Designing a helical minibinder against a SiaC family protein

The site on this SiaC family regulatory phosphoprotein domain-containing protein from Bacteroidota poses a problem of mixed chemistry. Its largely helical surface sets nonpolar side chains beside charged and polar ones, so a binder must cover the greasy parts without stranding a charge away from water or a partner.

Target sequence: MRKLTYDETPDSLEVTLDKEKSRFEFYGKSLPENCNDFFNPILDWFTEYMKEPNKETIVTFKLDYFNTSSSKKLLEIFFRLQEIHKQKKNVMINWYYQKEDDDMKESGEAFAEMVVIPFKIIPY

Starting binder, 76 residues: QDLLDFLKKLRKRGADDEAIEFFIDLYDFLFDYFAKENGDLFSDFSDDGFRKDYIKSRAFRLAYRLFRIFLKRKRR

Modelled complex:
Amino acid sequence: MRKLTYDETPDSLEVTLDKEKSRFEFYGKSLPENCNDFFNPILDWFTEYMKEPNKETIVTFKLDYFNTSSSKKLLEIFFRLQEIHKQKKNVMINWYYQKEDDDMKESGEAFAEMVVIPFKIIPY
Amino acid sequence: QDLLDFLKKLRKRGADDEAIEFFIDLYDFLFDYFAKENGDLFSDFSDDGFRKDYIKSRAFRLAYRLFRIFLKRKRR
Repeated sequence: MRKLTYDETPDSLEVTLDKEKSRFEFYGKSLPENCNDFFNPILDWFTEYMKEPNKETIVTFKLDYFNTSSSKKLLEIFFRLQEIHKQKKNVMINWYYQKEDDDMKESGEAFAEMVVIPFKIIPY
Repeated sequence: QDLLDFLKKLRKRGADDEAIEFFIDLYDFLFDYFAKENGDLFSDFSDDGFRKDYIKSRAFRLAYRLFRIFLKRKRR
């Protein structure tokens, strides 16, 4: 399965999706001009990945900010990860938040309540 | 609770069209997802009113939780 990588920009996430090295990472700020164009390849990647997932999938989100359109796309990613959980494969989300960013912490807690996959909500 | 009345209250508190649209989209998205997730759980009872009320309440509460976080950030 081919690796998907995006370099960070001031308005869009750094993304690394690598099945062979078990790296599933999202960093930075998410305010893309066209949310569908940015996220649809990521969603397609996970749709293919969840057909034959690794035994363990740990997805890391370390976001400085995300807008409303990104919120729905993040949920769509989580729901694809939930399909892996239904296959009895290990899946977990590491949700990092800066200690002073109560909004990011609460966003992770809200997402964790919407899905059945485990979230670790980690201050840094 | 009547969704239309709630949306009118949001507009009176200063929510613009973009914020209203986000809440509606998120609520509808969560409602559809929870309806699929809970379809098998409630299939044997066939009480559509009970299942619909449960799904509405959960979708509304969670959509509102994310929405409030976003409104707080937008006012800063």

The structures and the effect of every substitution are computed, not measured. The binder meets the target mainly through its second and third helices. Each mutant is built on the template, the best design up to that point, and compared with it.

The mutant F29N, L62I, R76E is predicted to impair binding severely, and no reliable bound arrangement emerges. In the template, binder Phe29 lies against target Lys72, Leu75, Glu76 and Phe79, binder Leu62 against Glu113 and Met114, and binder Arg76 pairs with Asp103. A small amide in place of the ring and a charge reversal beside the aspartate are both plausible costs, but they cannot be separated.

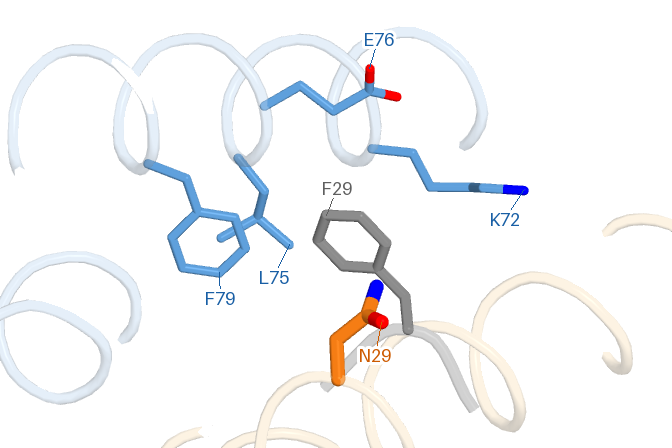
F29N near target Lys72, Leu75, Glu76 and Phe79, with the old side chain gray, the new one orange and target residues blue. Each close-up shows one of several predicted models, with close polar atoms joined by dashes; the text follows the consensus of the predictions, so the two can differ.

L62E, R65H and I69L together score far below the template, with no dependable placement on the target. Binder Arg65 had formed salt bridges with target Glu106, Glu109 and Glu113, while Ile69 rested on Asp103, Glu106 and Ser107. Histidine is shorter and mostly neutral, and Glu62 would bring an acid next to target Glu113, so charge mismatch may contribute.

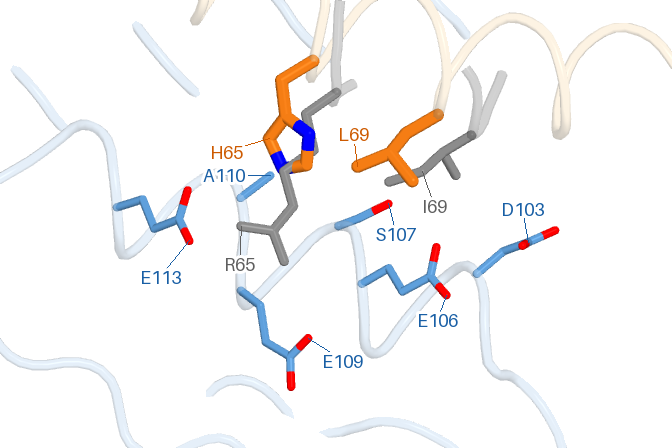
R65H and I69L with target Asp103, Glu106, Ser107, Glu109, Ala110 and Glu113.

L26E is predicted to destabilize the complex greatly, leaving the binder's position uncertain. Leu26, on the second helix, only grazes target Leu75, too little contact to explain the loss. A carboxylate here may be poorly solvated or may disturb the binder's own fold.

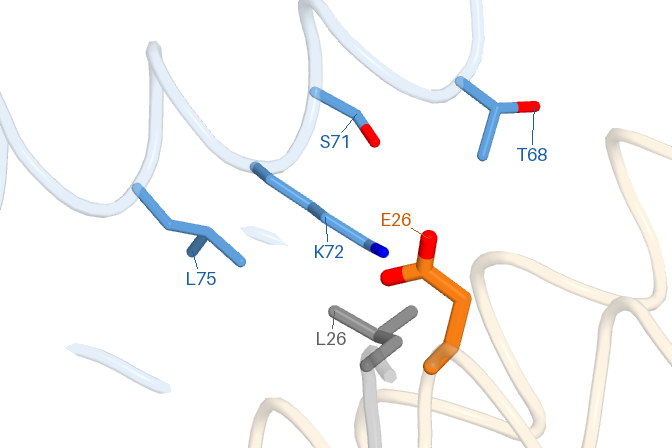
L26E with target Thr68, Ser71, Lys72 and Leu75.

With L62Y and L66P, the design scores far below the template and has no credible docked structure. Binder Leu66 had covered target Ala110, Phe111 and Met114, next to Leu62. Proline lacks the backbone NH that a helix needs and probably distorts the third helix, although the bulkier Tyr62 may share the blame.

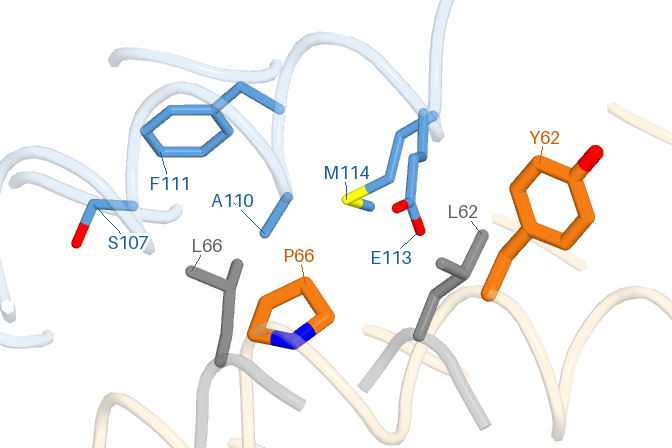
L66P and L62Y with target Ser107, Ala110, Phe111, Glu113 and Met114.

Y33Q is predicted to improve binding. Binder Tyr33 touched target Phe79 and hydrogen-bonded to Gln82, and the glutamine keeps only the Phe79 contact. Binder Phe22 also loses touch with target Ser71. The contacts do not explain the gain, but they suggest that neither the ring nor its hydrogen bond is needed. Gln33 enters the template.

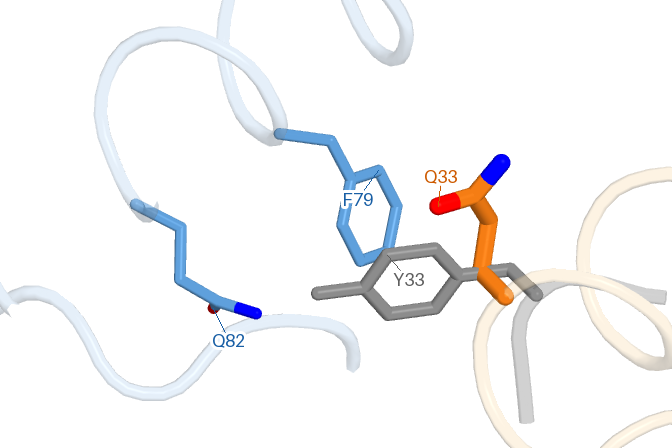
Y33Q with target Phe79 and Gln82.

The combination L62F, I69Y, F70L is predicted to impair binding heavily, and its bound position is unresolved. Binder Phe70 had lain across target Phe66, Asn67, Thr68 and Ser71. Leucine would shrink that side chain, while the new rings at 62 and 69 might crowd the target helix bearing Ser107 and Met114. No substitution can be singled out.

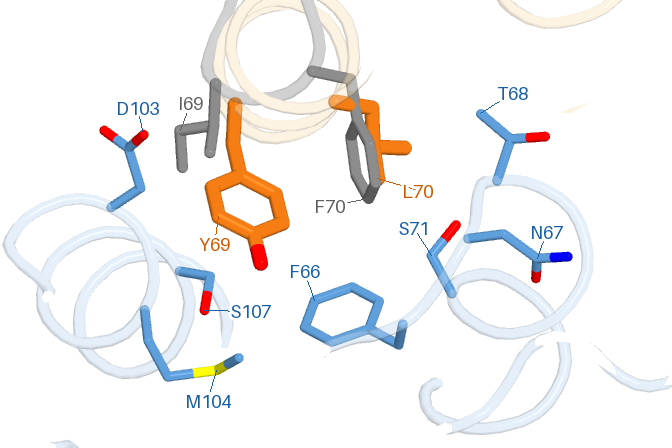
F70L and I69Y with target Phe66, Asn67, Thr68, Ser71, Asp103, Met104 and Ser107.

R65Y, L66V and R73W are predicted to destabilize the complex sharply, and no trustworthy interface remains. Tyrosine cannot replace the salt bridges from binder Arg65 to target Glu109 and Glu113. Valine has less reach than Leu66 had toward target Ser107, Phe111 and Met114, and tryptophan adds bulk where Arg73 met target Tyr65. Any of these could matter.

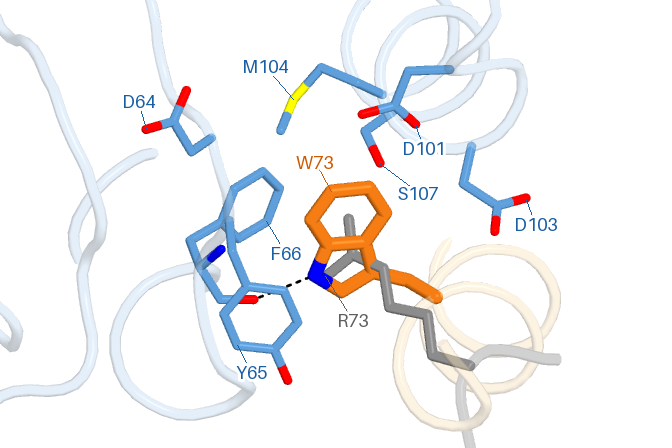
R73W with target Tyr65, Phe66, Asp103 and nearby residues.

The mutant F22S, L62H, K72Y scores below the template. Binder Ser22 hardly reaches target Thr68, which the phenylalanine covered, and Tyr72 gives up the lysine's salt bridge to target Asp103. His62 still meets Glu113 and Met114. Binder Arg65 gains a bridge to Glu106, but Arg61 loses its own to Glu113. Reduced coverage and lost charge pairing are both reasonable suspects.

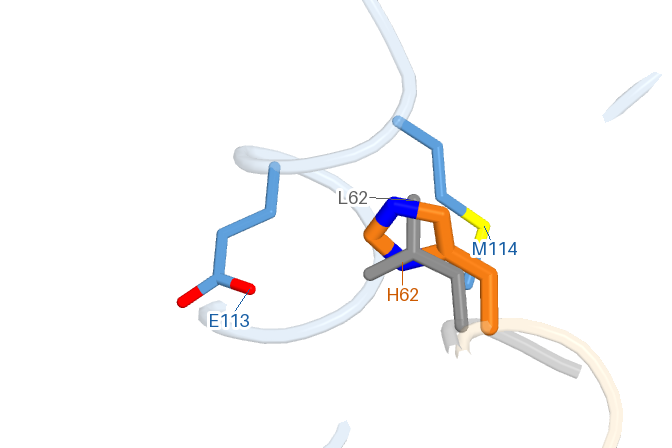
L62H with target Glu113 and Met114.

F29L with F34Y is predicted to stabilize the complex. Binder Leu29 keeps the contacts with target Lys72 and Leu75, though not those with Glu76 and Phe79. Where Phe34 simply touched target Met114, the tyrosine hydrogen-bonds to its backbone. Binder Phe22 and Asp25 now reach target Lys72, and Phe22 regains Ser71. The new bond or a closer seating of the second helix could account for the gain. Both substitutions are carried forward.

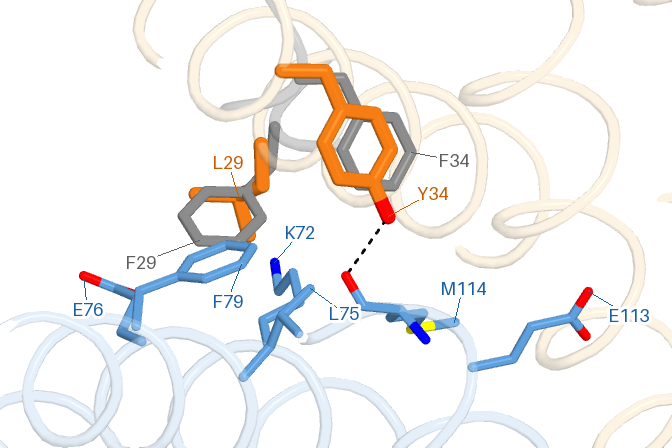
F29L and F34Y with target Lys72, Leu75, Glu76, Phe79, Glu113 and Met114.

A19L, K52I and R73M jointly score above the template. Binder Leu19 makes a faint new contact with target Thr68, and position 52 stays clear of the target. Arg73 had hydrogen-bonded to target Tyr65 and the Phe66 backbone, whereas methionine retains only the contact with Asp103. Binder Ile69 also slips off Ser107. These contacts offer no clear reason for the gain, and all three substitutions join the template.

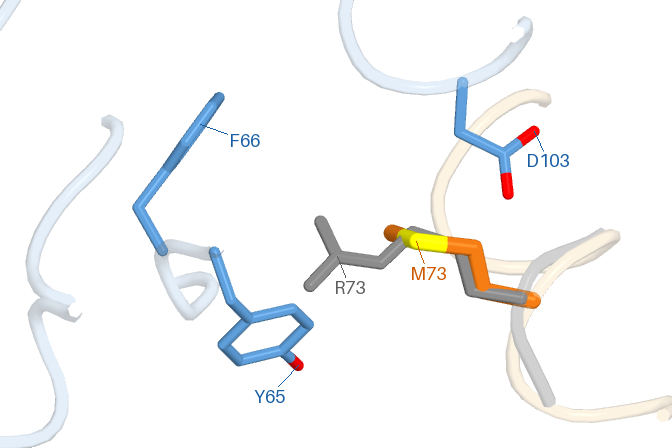
R73M with target Tyr65, Phe66 and Asp103.

The mutant Q1M, D17S, F70L is predicted to improve binding. Binder positions 1 and 17 have no lasting target contact before or after. Leu70 keeps target Phe66, Thr68 and Ser71 but lets go of Asn67. Elsewhere, binder Leu29 reaches Phe79 and Ile69 returns to Ser107, while Arg65 parts from Glu109. The smaller side chain may let the helices settle differently, though it is not tested alone. Its presence here suggests that F70L was not the main fault in its earlier combination. All three are kept.

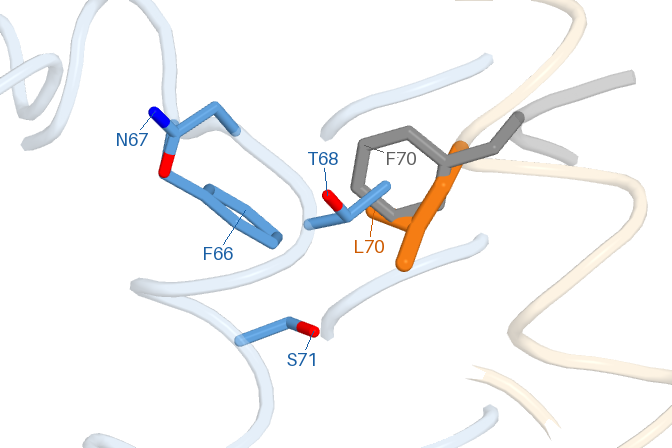
F70L with target Phe66, Asn67, Thr68 and Ser71.

F22K, I69L and L70K score far below the template. Binder Lys22 still touches target Thr68, and Lys70 hydrogen-bonds to the Phe66 backbone while trading Ser71 for Asn67. Leu69 loses Asp103, and binder Leu30 and Met73 come away from target Leu75 and Phe66, respectively. Partly burying two charges where nonpolar side chains sat may cost more than the hydrogen bond repays.

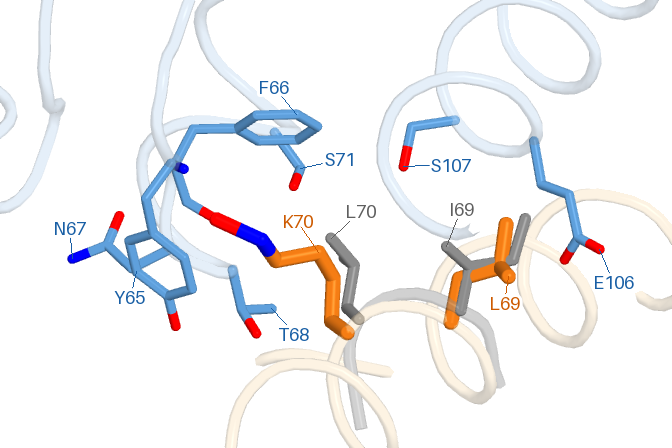
L70K and I69L with target Phe66, Asn67, Thr68, Ser71, Glu106 and Ser107.

R65D, L70D and K72I are predicted to impair binding drastically, with no well-defined complex. Binder Arg65 had paired with target Glu113, and binder Lys72 with Asp103 and Glu106. The mutant removes both positive charges, probably sets up repulsion at 65, and puts a carboxylate where Leu70 lay against target Phe66.

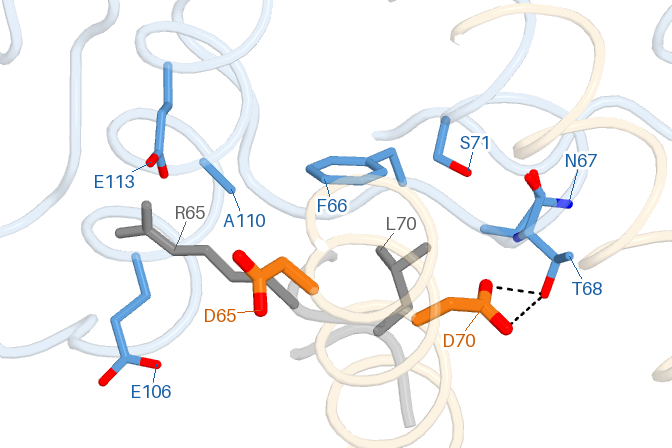
L70D and R65D with target Phe66, Thr68, Ser71, Glu106, Ala110 and Glu113.

E37D with K72R scores about level with the template. Binder Asp37 keeps the glutamate's hydrogen bond to target Gln82 and adds a salt bridge to Lys86. Arg72 preserves the bridges to target Asp103 and Glu106. Both substitutions conserve charge, which may be why little changes, and neither is adopted.

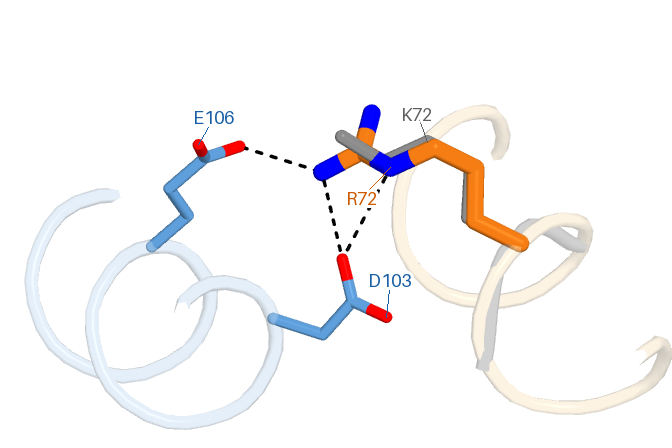
K72R with target Asp103 and Glu106.

E37D with F42L is predicted to leave binding essentially unchanged. Binder Asp37 again engages target Gln82 and Lys86, while loop position 42 stays off the target with either side chain. The extra salt bridge brings no evident benefit in either pairing, perhaps because water competes for it. The template stands.

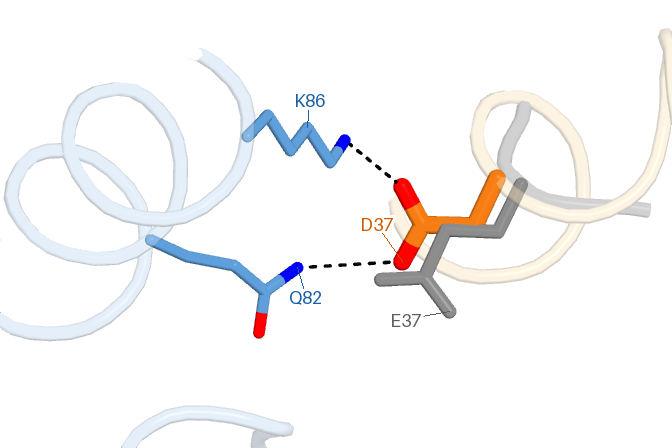
E37D with target Gln82 and Lys86.

The mutant I20V, K36Y, K74I is predicted to destabilize the complex severely, and the binder cannot be placed with confidence. Binder Ile20 and Lys36 had no persistent target contact, and Lys74 only brushed target Tyr65. So little contact does not account for the result.

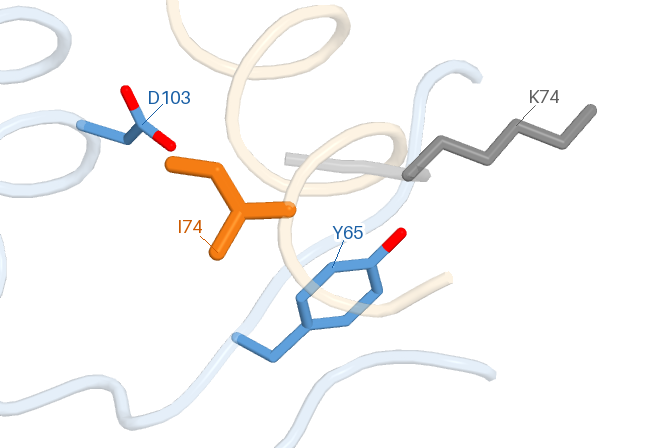
K74I laid onto the template's pose, with target Tyr65 and Asp103.

K74I alone scores far below the template, again without a reliable bound structure. This substitution is therefore enough to produce a loss like the preceding one. The light contact with target Tyr65 does not explain it. Isoleucine may suit the end of the third helix poorly, or the lysine's charge may help at a distance.

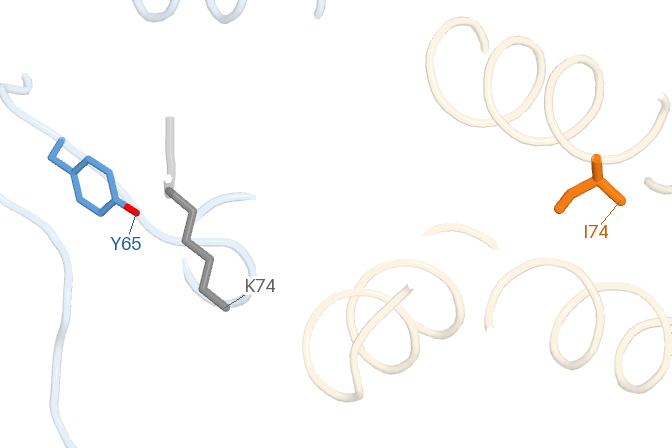
K74I laid onto the template's pose, with target Tyr65.

R65K with K72Y is predicted to impair binding. Binder Lys65 reproduces the arginine's contact with target Ala110 and its bridge to Glu113. Tyr72 merely skims target Asp103, and the bridges to Asp103 and Glu106 are gone. That loss is the likelier cause, in keeping with the earlier Tyr72 mutant, though neither isolates it.

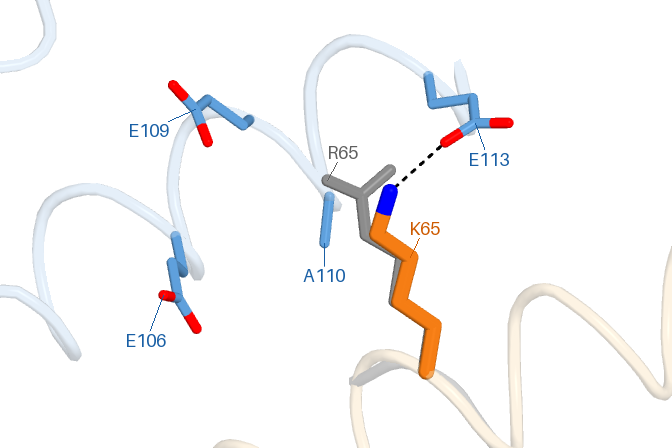
R65K with target Glu106, Glu109, Ala110 and Glu113.

The best design overall carries Q1M, D17S, A19L, F29L, Y33Q, F34Y, K52I, F70L and R73M. It scores far above the starting binder, and its interface is predicted with confidence.

Final sequence: MDLLDFLKKLRKRGADSELIEFFIDLYDLLFDQYAKENGDLFSDFSDDGFRIDYIKSRAFRLAYRLFRILLKMKRR

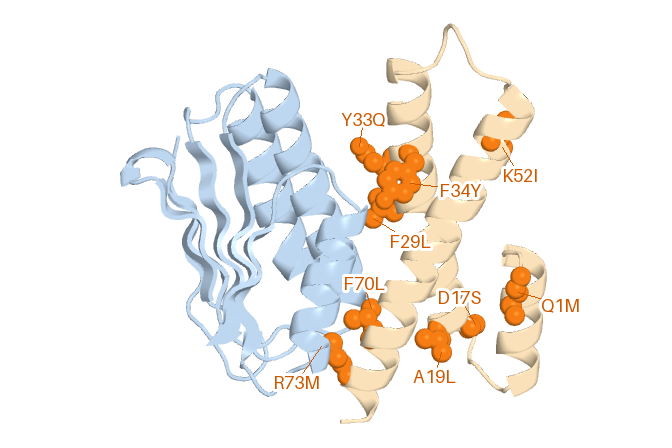
The final complex, with the target pale blue, the binder pale orange and side chains that differ from the start as orange spheres.

The predictions favor a nonpolar center built from moderately sized side chains. Binder Leu29 and Leu30 cover target Leu75, with Leu29 extending to Phe79, while Leu62 and Leu66 gather around target Met114 and Leu66 also meets Phe111. Binder Phe22, Ile69, Leu70 and Met73 cover the region around target Phe66, Thr68 and Ser107. Glutamine is preferred to tyrosine at binder position 33, and the hydroxyl of Tyr34 can reach the target's Met114 backbone.

Around this center, the predictions favor complementary charge. Binder Arg61 and Arg65 pair with target Glu113, lysine or arginine at 72 with Asp103 and Glu106, and Arg76 with Asp103. Binder Asp25 pairs with target Lys72, and either acid at binder position 37 reaches Gln82.

The clearest substitutions to avoid are L26E and K74I, each predicted to be very costly alone despite slight direct contact. Evidence from combined substitutions also argues against proline at 66, charged residues at 22 or 70, replacing Leu62 or Ile69, and removing the positive charge at 65 or 72.